Biochemist: A tryptophan lies on a helix of this target, beside a strand and several loops. What does a binder need there? The target is a DUF6841 domain-containing protein from an unclassified alphaproteobacterium, and the binder is a nanobody. Residues are numbered sequentially along each chain.
Target sequence: MLLVLAACETNPSAPSLSPERVVEQFMWGYTEAWNRHDSATIARDFYRTGPSVEEQTASLERGFEGLRAQGYKQSAIHEVKACITGEDTAWAAMKFSRIKADGEPLPPKDRASSYTLKKFADGWRITSLGGAVADQPLACPAA
Starting nanobody: EVQLVESGGGVVQPGGSLRLSCVASRIDISKAMIAWYRQTPGNQRDWLATIVRDISRLYADSVKGRFTVSRDNAKNTVYLQMNSLRPEDTALYYCRDVDTGYWGQGTLVTVSS

In silico complex, binder last:
């Protein structure tokens, strides 16, 4: 039997990511799934918000159906900020626009949202979603 | 007032490449949302790509994998790199500042053998 030594991506000249950058990359993965309208992947891999994965998938799909009815195609991110708030907790926020298939914004052009995250044994998850104000700077929550 | 000036159009063989430039004045492209469109006579403008600051790049399905949008903040310029060009890519190409709605004058790309 061949012992598979996964080539650990041991590149000693590459810097390791800071915890904030890891959370930012998680948020980009979330955005990629969102832009595919992939309700099941979002619910399974990005959320842990209380409802079952099945319930959350159905809820997300109803949301995407409503957005598609308005011409929504995908979100364009303008700013991402991530902050470590505790040993296994984080906060993130994004400023973004919703874009239709013809490249035009779905009003309002300037939108923002915020996210509370927790790191579980199997990785980071969004545990709650909140609002943020599009015309305010993104700032880490006070300690 | 915002001004956008496209350049880099020309004649190229099928399979070739071109890089278009969109030089901006009176806006800071490092904070802007800039989009590329193209138009053939008698048709609506087709959206191709959008770049938002240095953060997001979005593409129409028809050009994904062939076109790349980028920018150079020091030159206040957005680029459209077009590879694997086809006769169907022949068009007048425009850049647009999405925030203000302003359009450039366009640069002509012709793909023919």
């Amino acid at each position: 039997m061949l012992l598979v030594l996964a080539a650990c991506e041991t590149n000693p000249s590459a810097p390791s990511l800071s915890p904030e950058r890891v959370v930012e990359q998680f948020m980009w993965g979330y955005t990629e799934a969102w832009n595919r309208h992939d309700s099941a992947t979002i619910a399974r891999d990005f959320y842990r918000t209380g409802p079952s994965v099945e319930e959350q998938t159905a809820s997300l799909e109803r949301g995407f159906e409503g957005l598609r009815a308005q011409g929504y195609k995908q979100s364009a991110i303008h700013e991402v900020k991530a902050c470590i708030t505790g040993e296994d907790t984080a906060w993130a926020a994004m400023k973004f626009s919703r874009i239709k298939a013809d490249g035009e914004p779905l009003p309002p052009k300037d939108r923002a949202s915020s996210y509370t995250l927790k790191k579980f044994a199997d990785g980071w998850r969004i545990t709650s979603l909140g609002g943020a104000v599009a015309d305010q700077p993104l700032a880490c929550p006070a300690a | 007032e915002v001004q956008l000036v496209e350049s880099g159009g020309g004649v190229v063989q099928p399979g070739g490449s071109l890089r278009l430039s969109c030089v901006a004045s009176r806006i800071d492209i490092s904070k802007a949302m800039i989009a590329w469109y193209r138009q053939t006579p008698g048709n609506q403008r087709d959206w191709l790509a959008t770049i938002v600051r240095d953060i997001s790049r979005l593409y129409a399905d028809s050009v994904k994998g062939r076109f790349t949008v980028s920018r150079d903040n020091a030159k206040n310029t957005v680029y459209l790199q077009m590879n694997s060009l086809r006769p169907e890519d022949t068009a007048l190409y425009y850049c647009r500042d999405v925030d203000t709605g302003y359009w450039g004058q366009g640069t002509l790309v012709t793909v023919s053998s």

Structural biologist: Everything we discuss, structures and binding effects alike, is computed; nothing has been measured. The tryptophan is the target's W28. In the starting model, the nanobody's CDR2 covers W28 and the strand residues Q74 to H78, while its CDR3 reaches the loop residues E104, P105 and K109.

Biochemist: Take the mutant I29P/I55V/S56N. In CDR2, I55 packs against W28, I77 and H78, and S56 touches A76 and I77 and hydrogen-bonds to the backbone of I77. I29, in CDR1, has no steady contact.

Structural biologist: It is predicted to be neutral, so the running best stays the starting design. V55 keeps all of I55's contacts. N56 keeps the hydrogen bond and trades A76 for W28. The likely reason is that the new side chains do much the same jobs as the old.

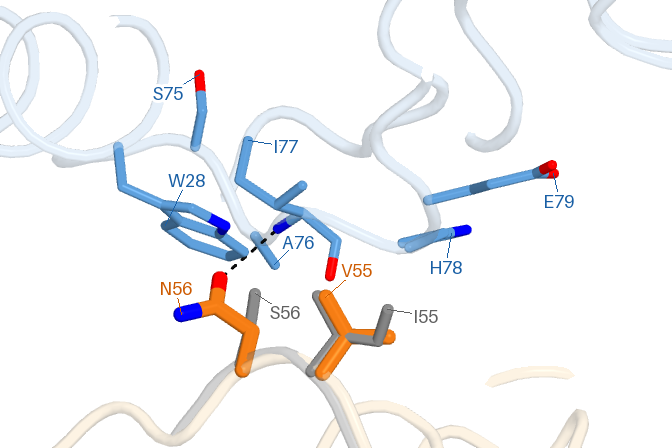
Close-up of S56N and I55V, old side chains gray and new ones orange, with target residues W28, A76, I77 and H78 among those in blue. These views use one predicted model apiece and draw its polar contacts as dashes; a bond that most other predictions lack is treated as absent in the text.

Biochemist: Next, V52S/L58F/V98T. V52 packs on H78, L58 on Q74 and A76, and V98, in CDR3, on P105.

Structural biologist: This mutant is a far poorer predicted binder, and the running best stands. The model finds no reliable placement for it, so new contacts can't be read. Two changes swap a greasy side chain for a polar one and the third adds bulk; which one hurts is unresolved.

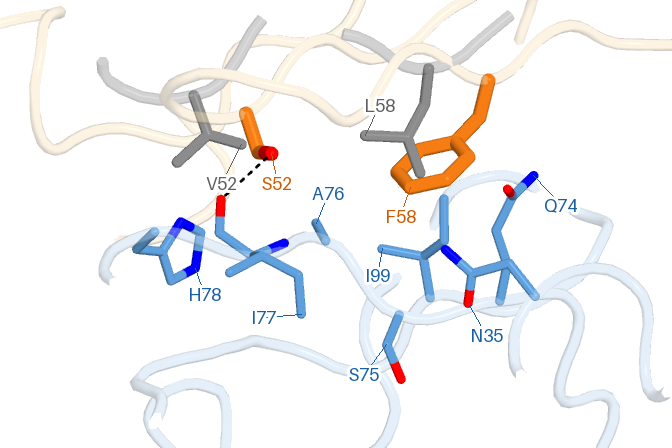
Close-up of L58F and V52S, with target residues Q74, A76 and H78 among those drawn.

Biochemist: Now I29P/M33F/D54S. M33, in CDR1, packs on I99 of the target. I29 and D54 have no steady contact.

Structural biologist: Predicted binding is stronger, and this becomes the running best. F33 still packs on I99 and adds H78, S97 and K109. P29 and S54 touch nothing steadily. The broad aromatic ring probably helps, though the three changes weren't separated.

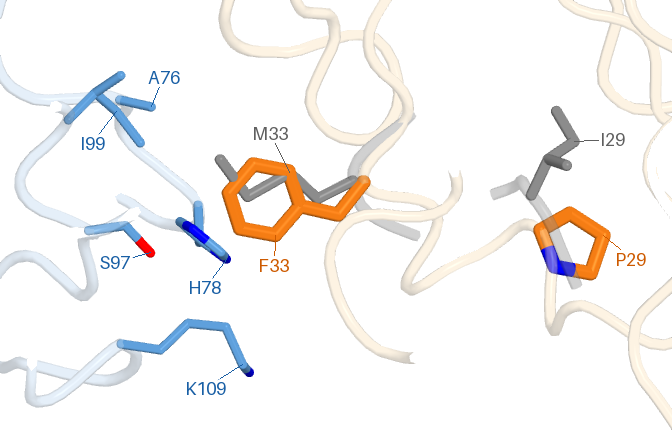
Close-up of M33F and I29P, with target residues A76, H78, S97, I99 and K109.

Biochemist: What about A32L/F33A/D99N? F33 has the four contacts you just listed, and D99, in CDR3, forms a salt bridge with K109. A32 has no steady contact.

Structural biologist: The calculation strongly disfavors it, so the running best is unchanged. A33 loses all four contacts, N99 hardly reaches K109, and V98 also comes off P105. L32 still touches nothing. Losing the ring and the charge pair together could explain the drop, but their shares are unknown.

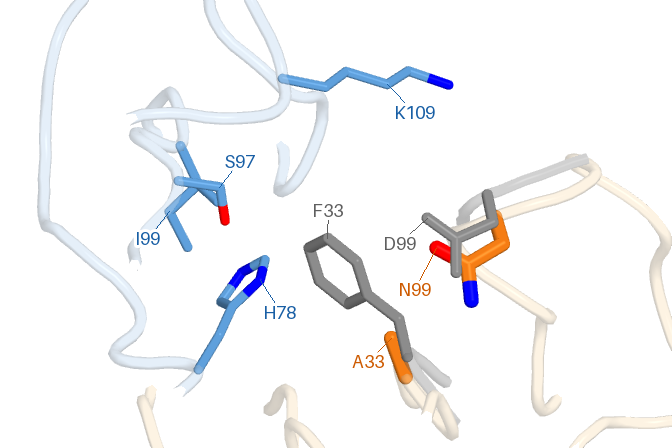
Close-up of F33A and D99N, with target residues H78, S97, I99 and K109.

Biochemist: D99N returns in S56M/D99N. S56 packs on A76 and I77 and bonds to the backbone of I77; D99 still pairs with K109.

Structural biologist: This one is predicted to be beneficial, and it replaces the running best. M56 gives up the hydrogen bond but packs on W28, A76 and I77. N99 only grazes K109, so the salt bridge looks dispensable here. Methionine's larger nonpolar surface may be what compensates.

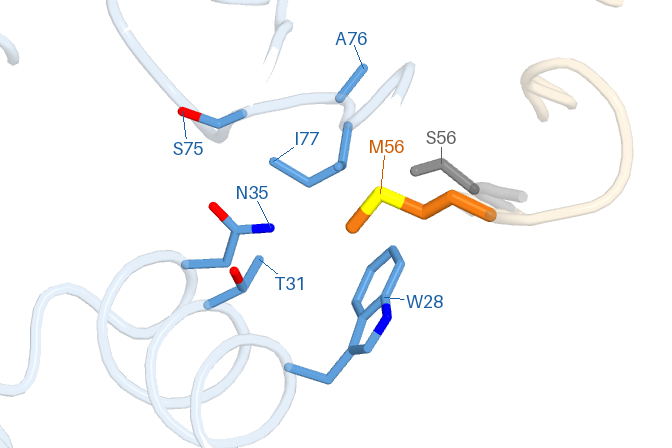
Close-up of S56M, with target residues W28, A76 and I77 among those drawn.

Biochemist: Then S30G/I55R/M56S. I55 packs on W28, I77 and H78, M56 on W28, A76 and I77, and S30, in CDR1, on nothing steady.

Structural biologist: It is predicted to bind more weakly, so the running best holds. R55 keeps only W28. S56 regains its hydrogen bond to the backbone of I77 but leaves W28. Less nonpolar packing is a plausible cause, with three changes sharing the blame.

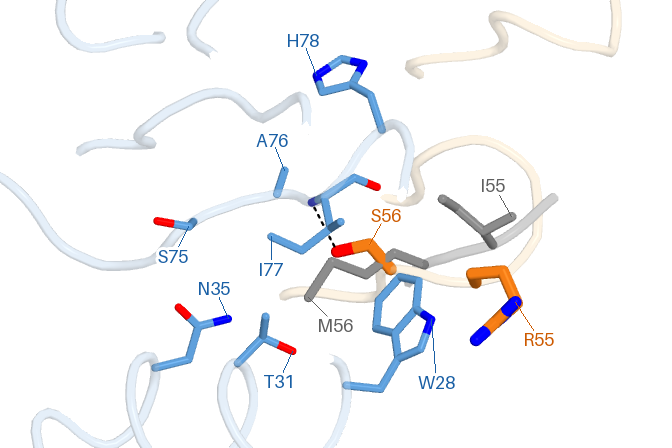
Close-up of M56S and I55R, with target residues W28, A76, I77 and H78 among those drawn.

Biochemist: Does leaving I55 alone matter? The mutant is S30G/M56S, with the same starting contacts for both residues.

Structural biologist: Predicted binding is again weaker than the running best, which stays. S56 recovers the hydrogen bond and loses W28, while I55 drops H78. So I55R isn't needed for a loss; S30G and M56S suffice together. G30 makes no steady contact, so any effect it has isn't visible at the interface.

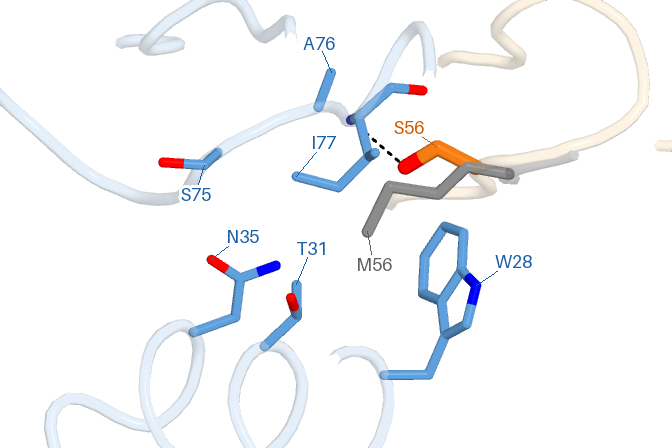
Close-up of M56S, with target residues W28, A76 and I77 among those drawn.

Biochemist: Now A32M/I55R/M56S. A32 has no steady contact; I55 and M56 both pack on W28 and I77, with H78 added for I55 and A76 for M56.

Structural biologist: This mutant is favored by the calculation and becomes the running best. R55 packs on W28, and S56 now packs on W28 and I77 while bonding to the backbone of I77. S54 gains W28 too. M32 has no steady contact, so the contacts don't say how it might help. What differs from the weaker S30G/I55R/M56S is A32M in place of S30G.

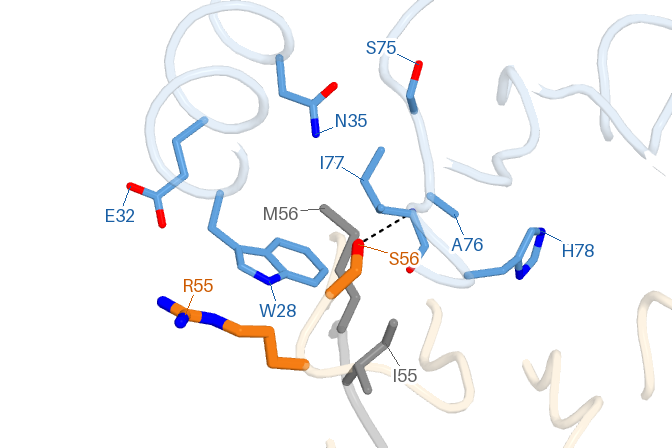
Close-up of M56S and I55R, with target residues W28, A76, I77 and H78 among those drawn.

Biochemist: Consider V52G/R55D/L58V. V52 packs on H78, R55 on W28, and L58 now on Q74, S75, A76 and I99.

Structural biologist: It is predicted to be deleterious, and the running best remains. G52 makes only faint contact, D55 leaves W28, and V58 keeps just Q74 and I99. Y37 also loses its hydrogen bonds to E104 and the backbone of D102. Smaller side chains probably leave the strand less well covered.

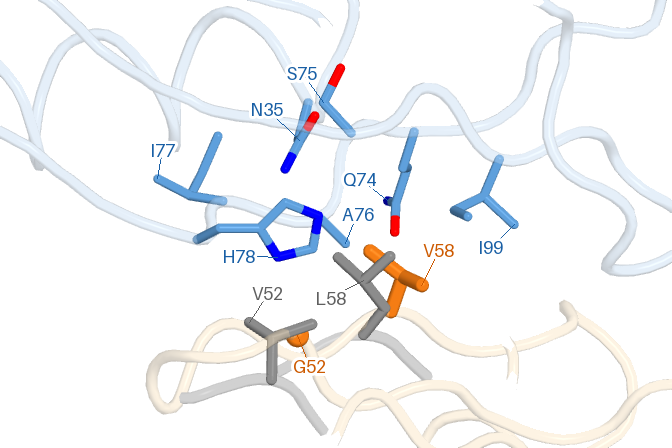
Close-up of L58V and V52G, with target residues Q74, A76, H78 and I99 among those drawn.

Biochemist: S54T/R96P? S54 packs on W28 and H78 and bonds to the backbone of I77. R96, in CDR3, forms a salt bridge with E104.

Structural biologist: Predicted binding is much weaker, so the running best is kept. T54 preserves every S54 contact, whereas P96 touches nothing steadily. The lost charge pair is the likelier cause, though the changes came together.

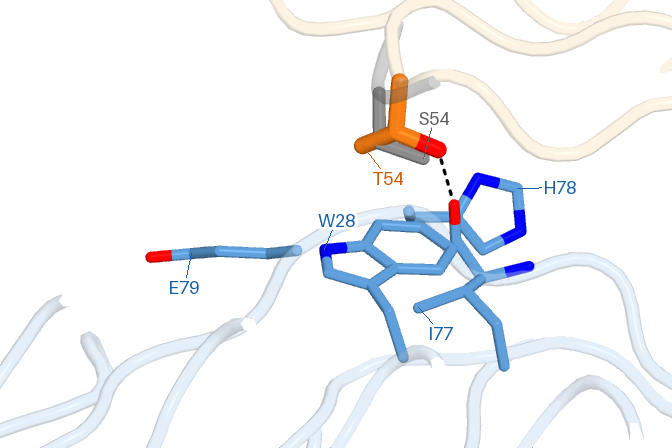
Close-up of S54T, with target residues W28, I77, H78 and E79.

Biochemist: And S30K/R55T/L58I? S30 is still without a steady contact, R55 packs on W28, and L58 has its four contacts.

Structural biologist: It is a far poorer predicted binder, and the running best stands. T55 keeps W28 and gains a hydrogen bond to the backbone of I77, but S54 loses both of those partners. I58 drops S75 and A76. K30 contacts nothing steadily. The branched isoleucine may fit less well than leucine.

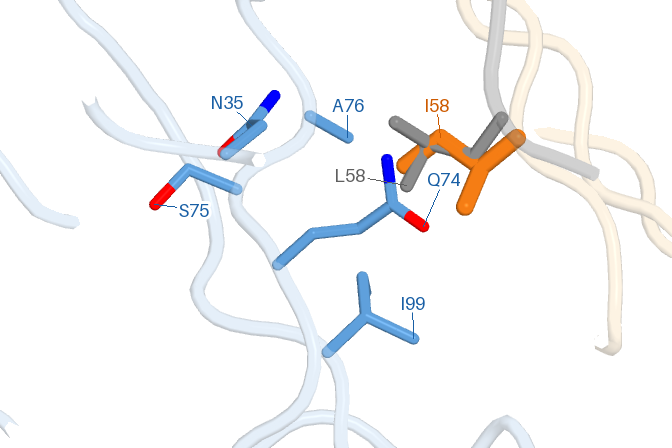
Close-up of L58I, with target residues N35, Q74, S75, A76 and I99.

Biochemist: L58F/R96G touches the same L58 contacts and the R96 salt bridge with E104.

Structural biologist: The calculation disfavors it heavily; no change to the running best. The pose is too uncertain to read contacts. Glycine can't supply arginine's charge, and phenylalanine is bulkier than leucine, so either could contribute.

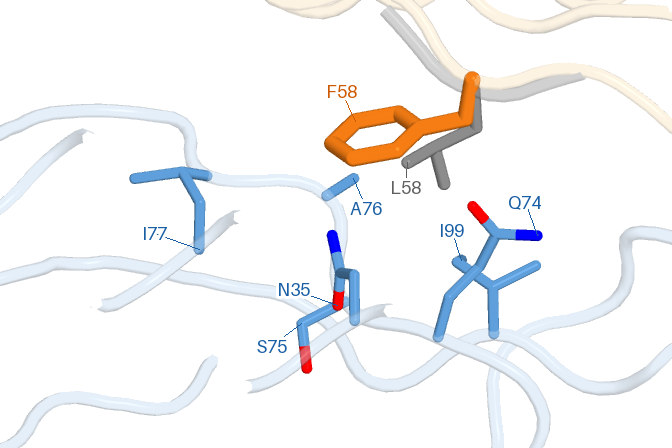
L58F laid onto the earlier design's pose, with target residues Q74, S75, A76 and I99 among those drawn.

Biochemist: Next, R53M/S56E/Y59H. R53 barely meets H78, S56 packs on W28 and I77 and bonds to the backbone of I77, and Y59 only brushes Q74.

Structural biologist: It is predicted to bind far more weakly, leaving the running best in place. M53 packs on H78 and E56 keeps all of S56's contacts, but H59 touches nothing steadily and R55 loses W28. The contacts at the changed positions don't explain so large a drop.

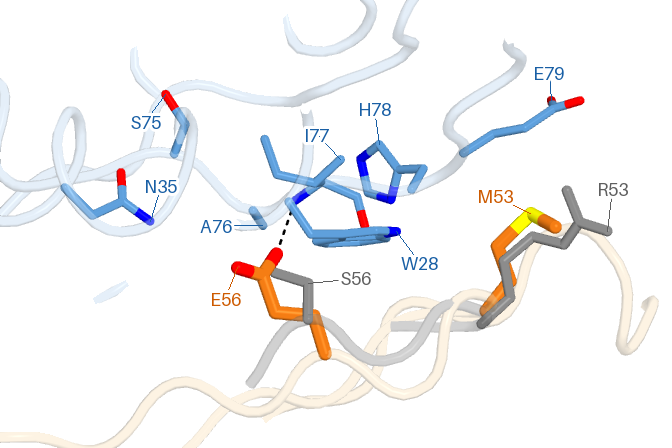
Close-up of S56E and R53M, with target residues W28, I77 and H78 among those drawn.

Biochemist: F33M/R55I reverses two earlier changes. F33 packs on H78, S97, I99 and K109, and R55 on W28.

Structural biologist: Predicted binding falls sharply, and the running best survives. M33 keeps only I99. I55 packs on W28 and I77, but S54 loses W28 and its bond to the I77 backbone. Losing the aromatic ring is a likely factor, not an isolated one.

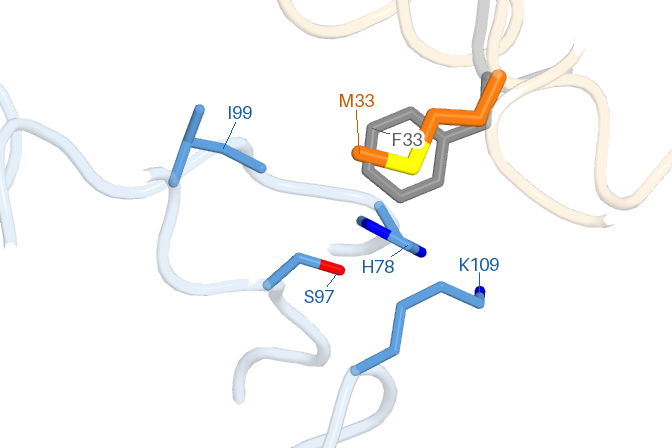
Close-up of F33M, with target residues H78, S97, I99 and K109.

Biochemist: How does V52P/R55T/L58F fare? V52 packs on H78, R55 on W28, and L58 on Q74, S75, A76 and I99.

Structural biologist: Very poorly by prediction, so the running best is unchanged. Again there is no dependable pose. Proline's rigidity and phenylalanine's bulk are both suspects.

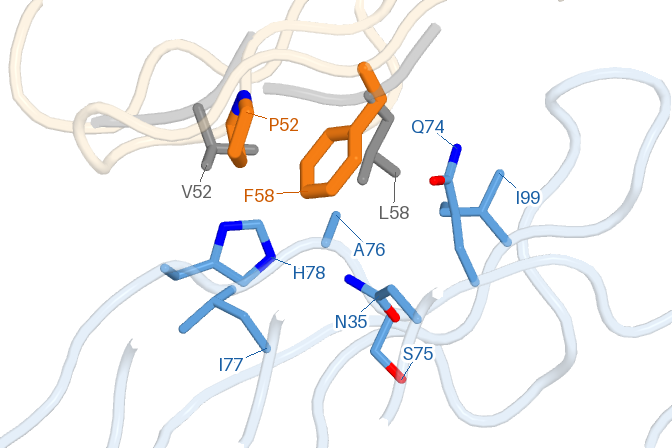
Close-up of L58F and V52P, with target residues Q74, A76, H78 and I99 among those drawn.

Biochemist: S56G/L58I/N99I also changes CDR3, where N99 now hydrogen-bonds to K109. S56 and L58 have the contacts already described.

Structural biologist: This mutant is predicted to be strongly deleterious; the running best stays. G56 keeps only a backbone-to-backbone bond with I77, I58 loses S75, and I99 of the nanobody reaches K109 through its backbone alone. F33 also loses H78 and K109. Lost side-chain polarity at 56 and 99 may contribute.

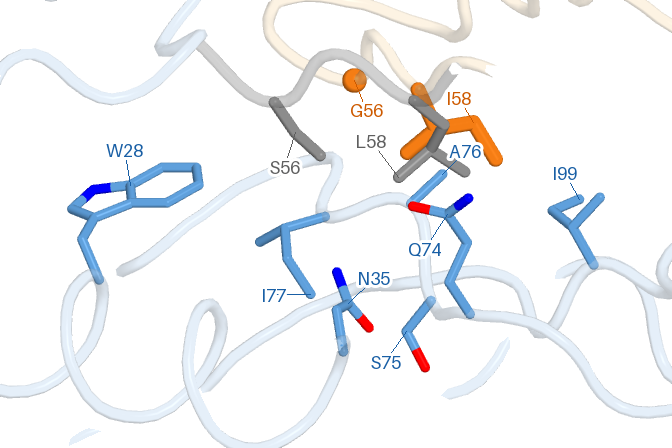
Close-up of L58I and S56G, with target residues W28, Q74, A76, I77 and I99 among those drawn.

Biochemist: S56E comes back with V98W. S56 packs on W28 and I77 and bonds to the I77 backbone; V98 packs on P105.

Structural biologist: It is a much poorer predicted binder, and the running best holds. No pose is trustworthy here. Both new side chains are much larger than the old ones, which may be hard to accommodate.

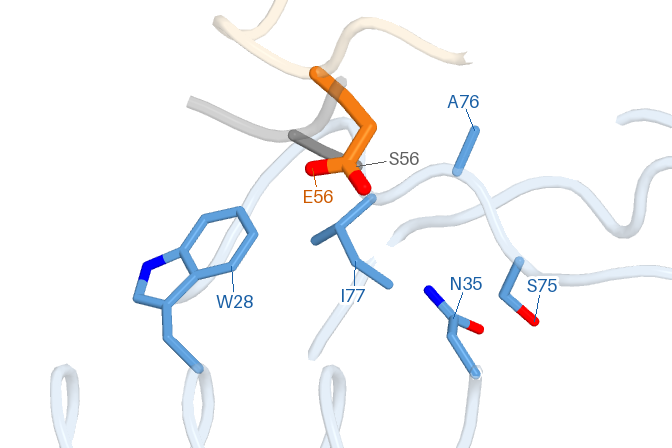
Close-up of S56E, with target residues W28, N35, S75, A76 and I77.

Biochemist: And V52I/S54G/R55K? V52 packs on H78, S54 on W28 and H78 with a bond to the I77 backbone, and R55 on W28.

Structural biologist: Predicted binding is far weaker, so the running best is retained. I52 adds A76 and I77, and K55 keeps W28 but sits near the target's R21, a like charge. G54 loses every S54 contact, a probable contributor.

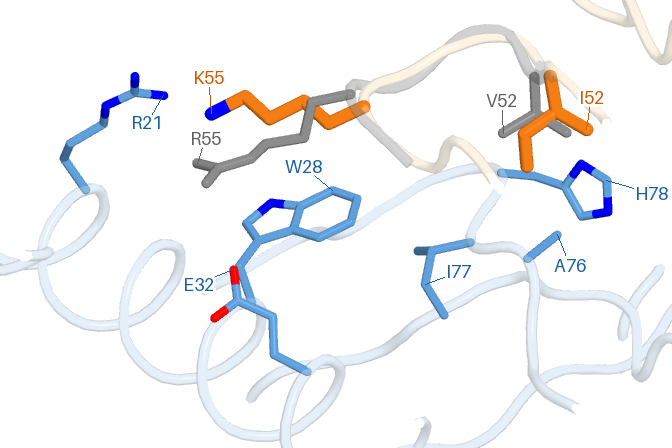
Close-up of V52I and R55K, with target residues R21, W28, A76, I77 and H78 among those drawn.

Biochemist: Which design finishes best?

Structural biologist: The A32M/I55R/M56S mutant. Relative to the start it carries I29P/A32M/M33F/D54S/I55R/D99N, and its predicted binding is much stronger.
Final nanobody: EVQLVESGGGVVQPGGSLRLSCVASRIDPSKMFIAWYRQTPGNQRDWLATIVRSRSRLYADSVKGRFTVSRDNAKNTVYLQMNSLRPEDTALYYCRDVNTGYWGQGTLVTVSS

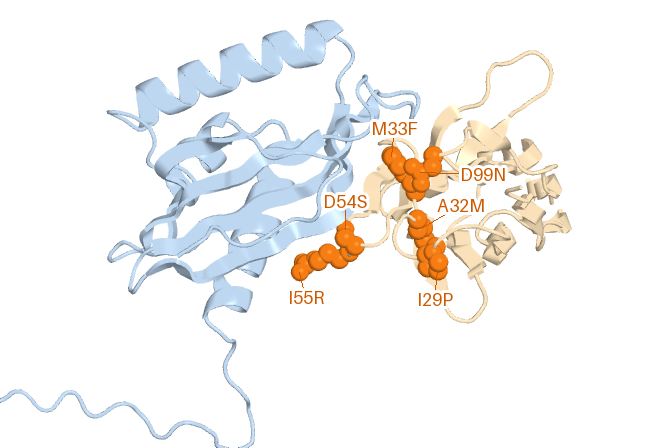
The whole final complex, target pale blue and nanobody pale orange, with side chains that differ from the start as orange spheres.

Biochemist: So what does this target want from a binder?

Structural biologist: The predictions favor an aromatic F33 over H78, S97, I99 and K109; both alanine and methionine there came with large losses. Around W28 and I77, they favor small, polar S54 and S56, with R55 against W28. Methionine at 56 also did well in an earlier background, but glutamate appeared only in much weaker mutants.

Biochemist: And the remaining positions?

Structural biologist: Keep L58 on the strand: valine, isoleucine and phenylalanine all appeared in weaker mutants. Keep V52 on H78 and V98 on P105, since no replacement helped. Keep R96 to pair with E104, and a polar N99 for K109. Y37, W47 and D61 also make contacts, but were never changed. Avoid losing the charge at 96, or adding bulk at 58. Most changes came in groups, so these are leanings, not isolated effects.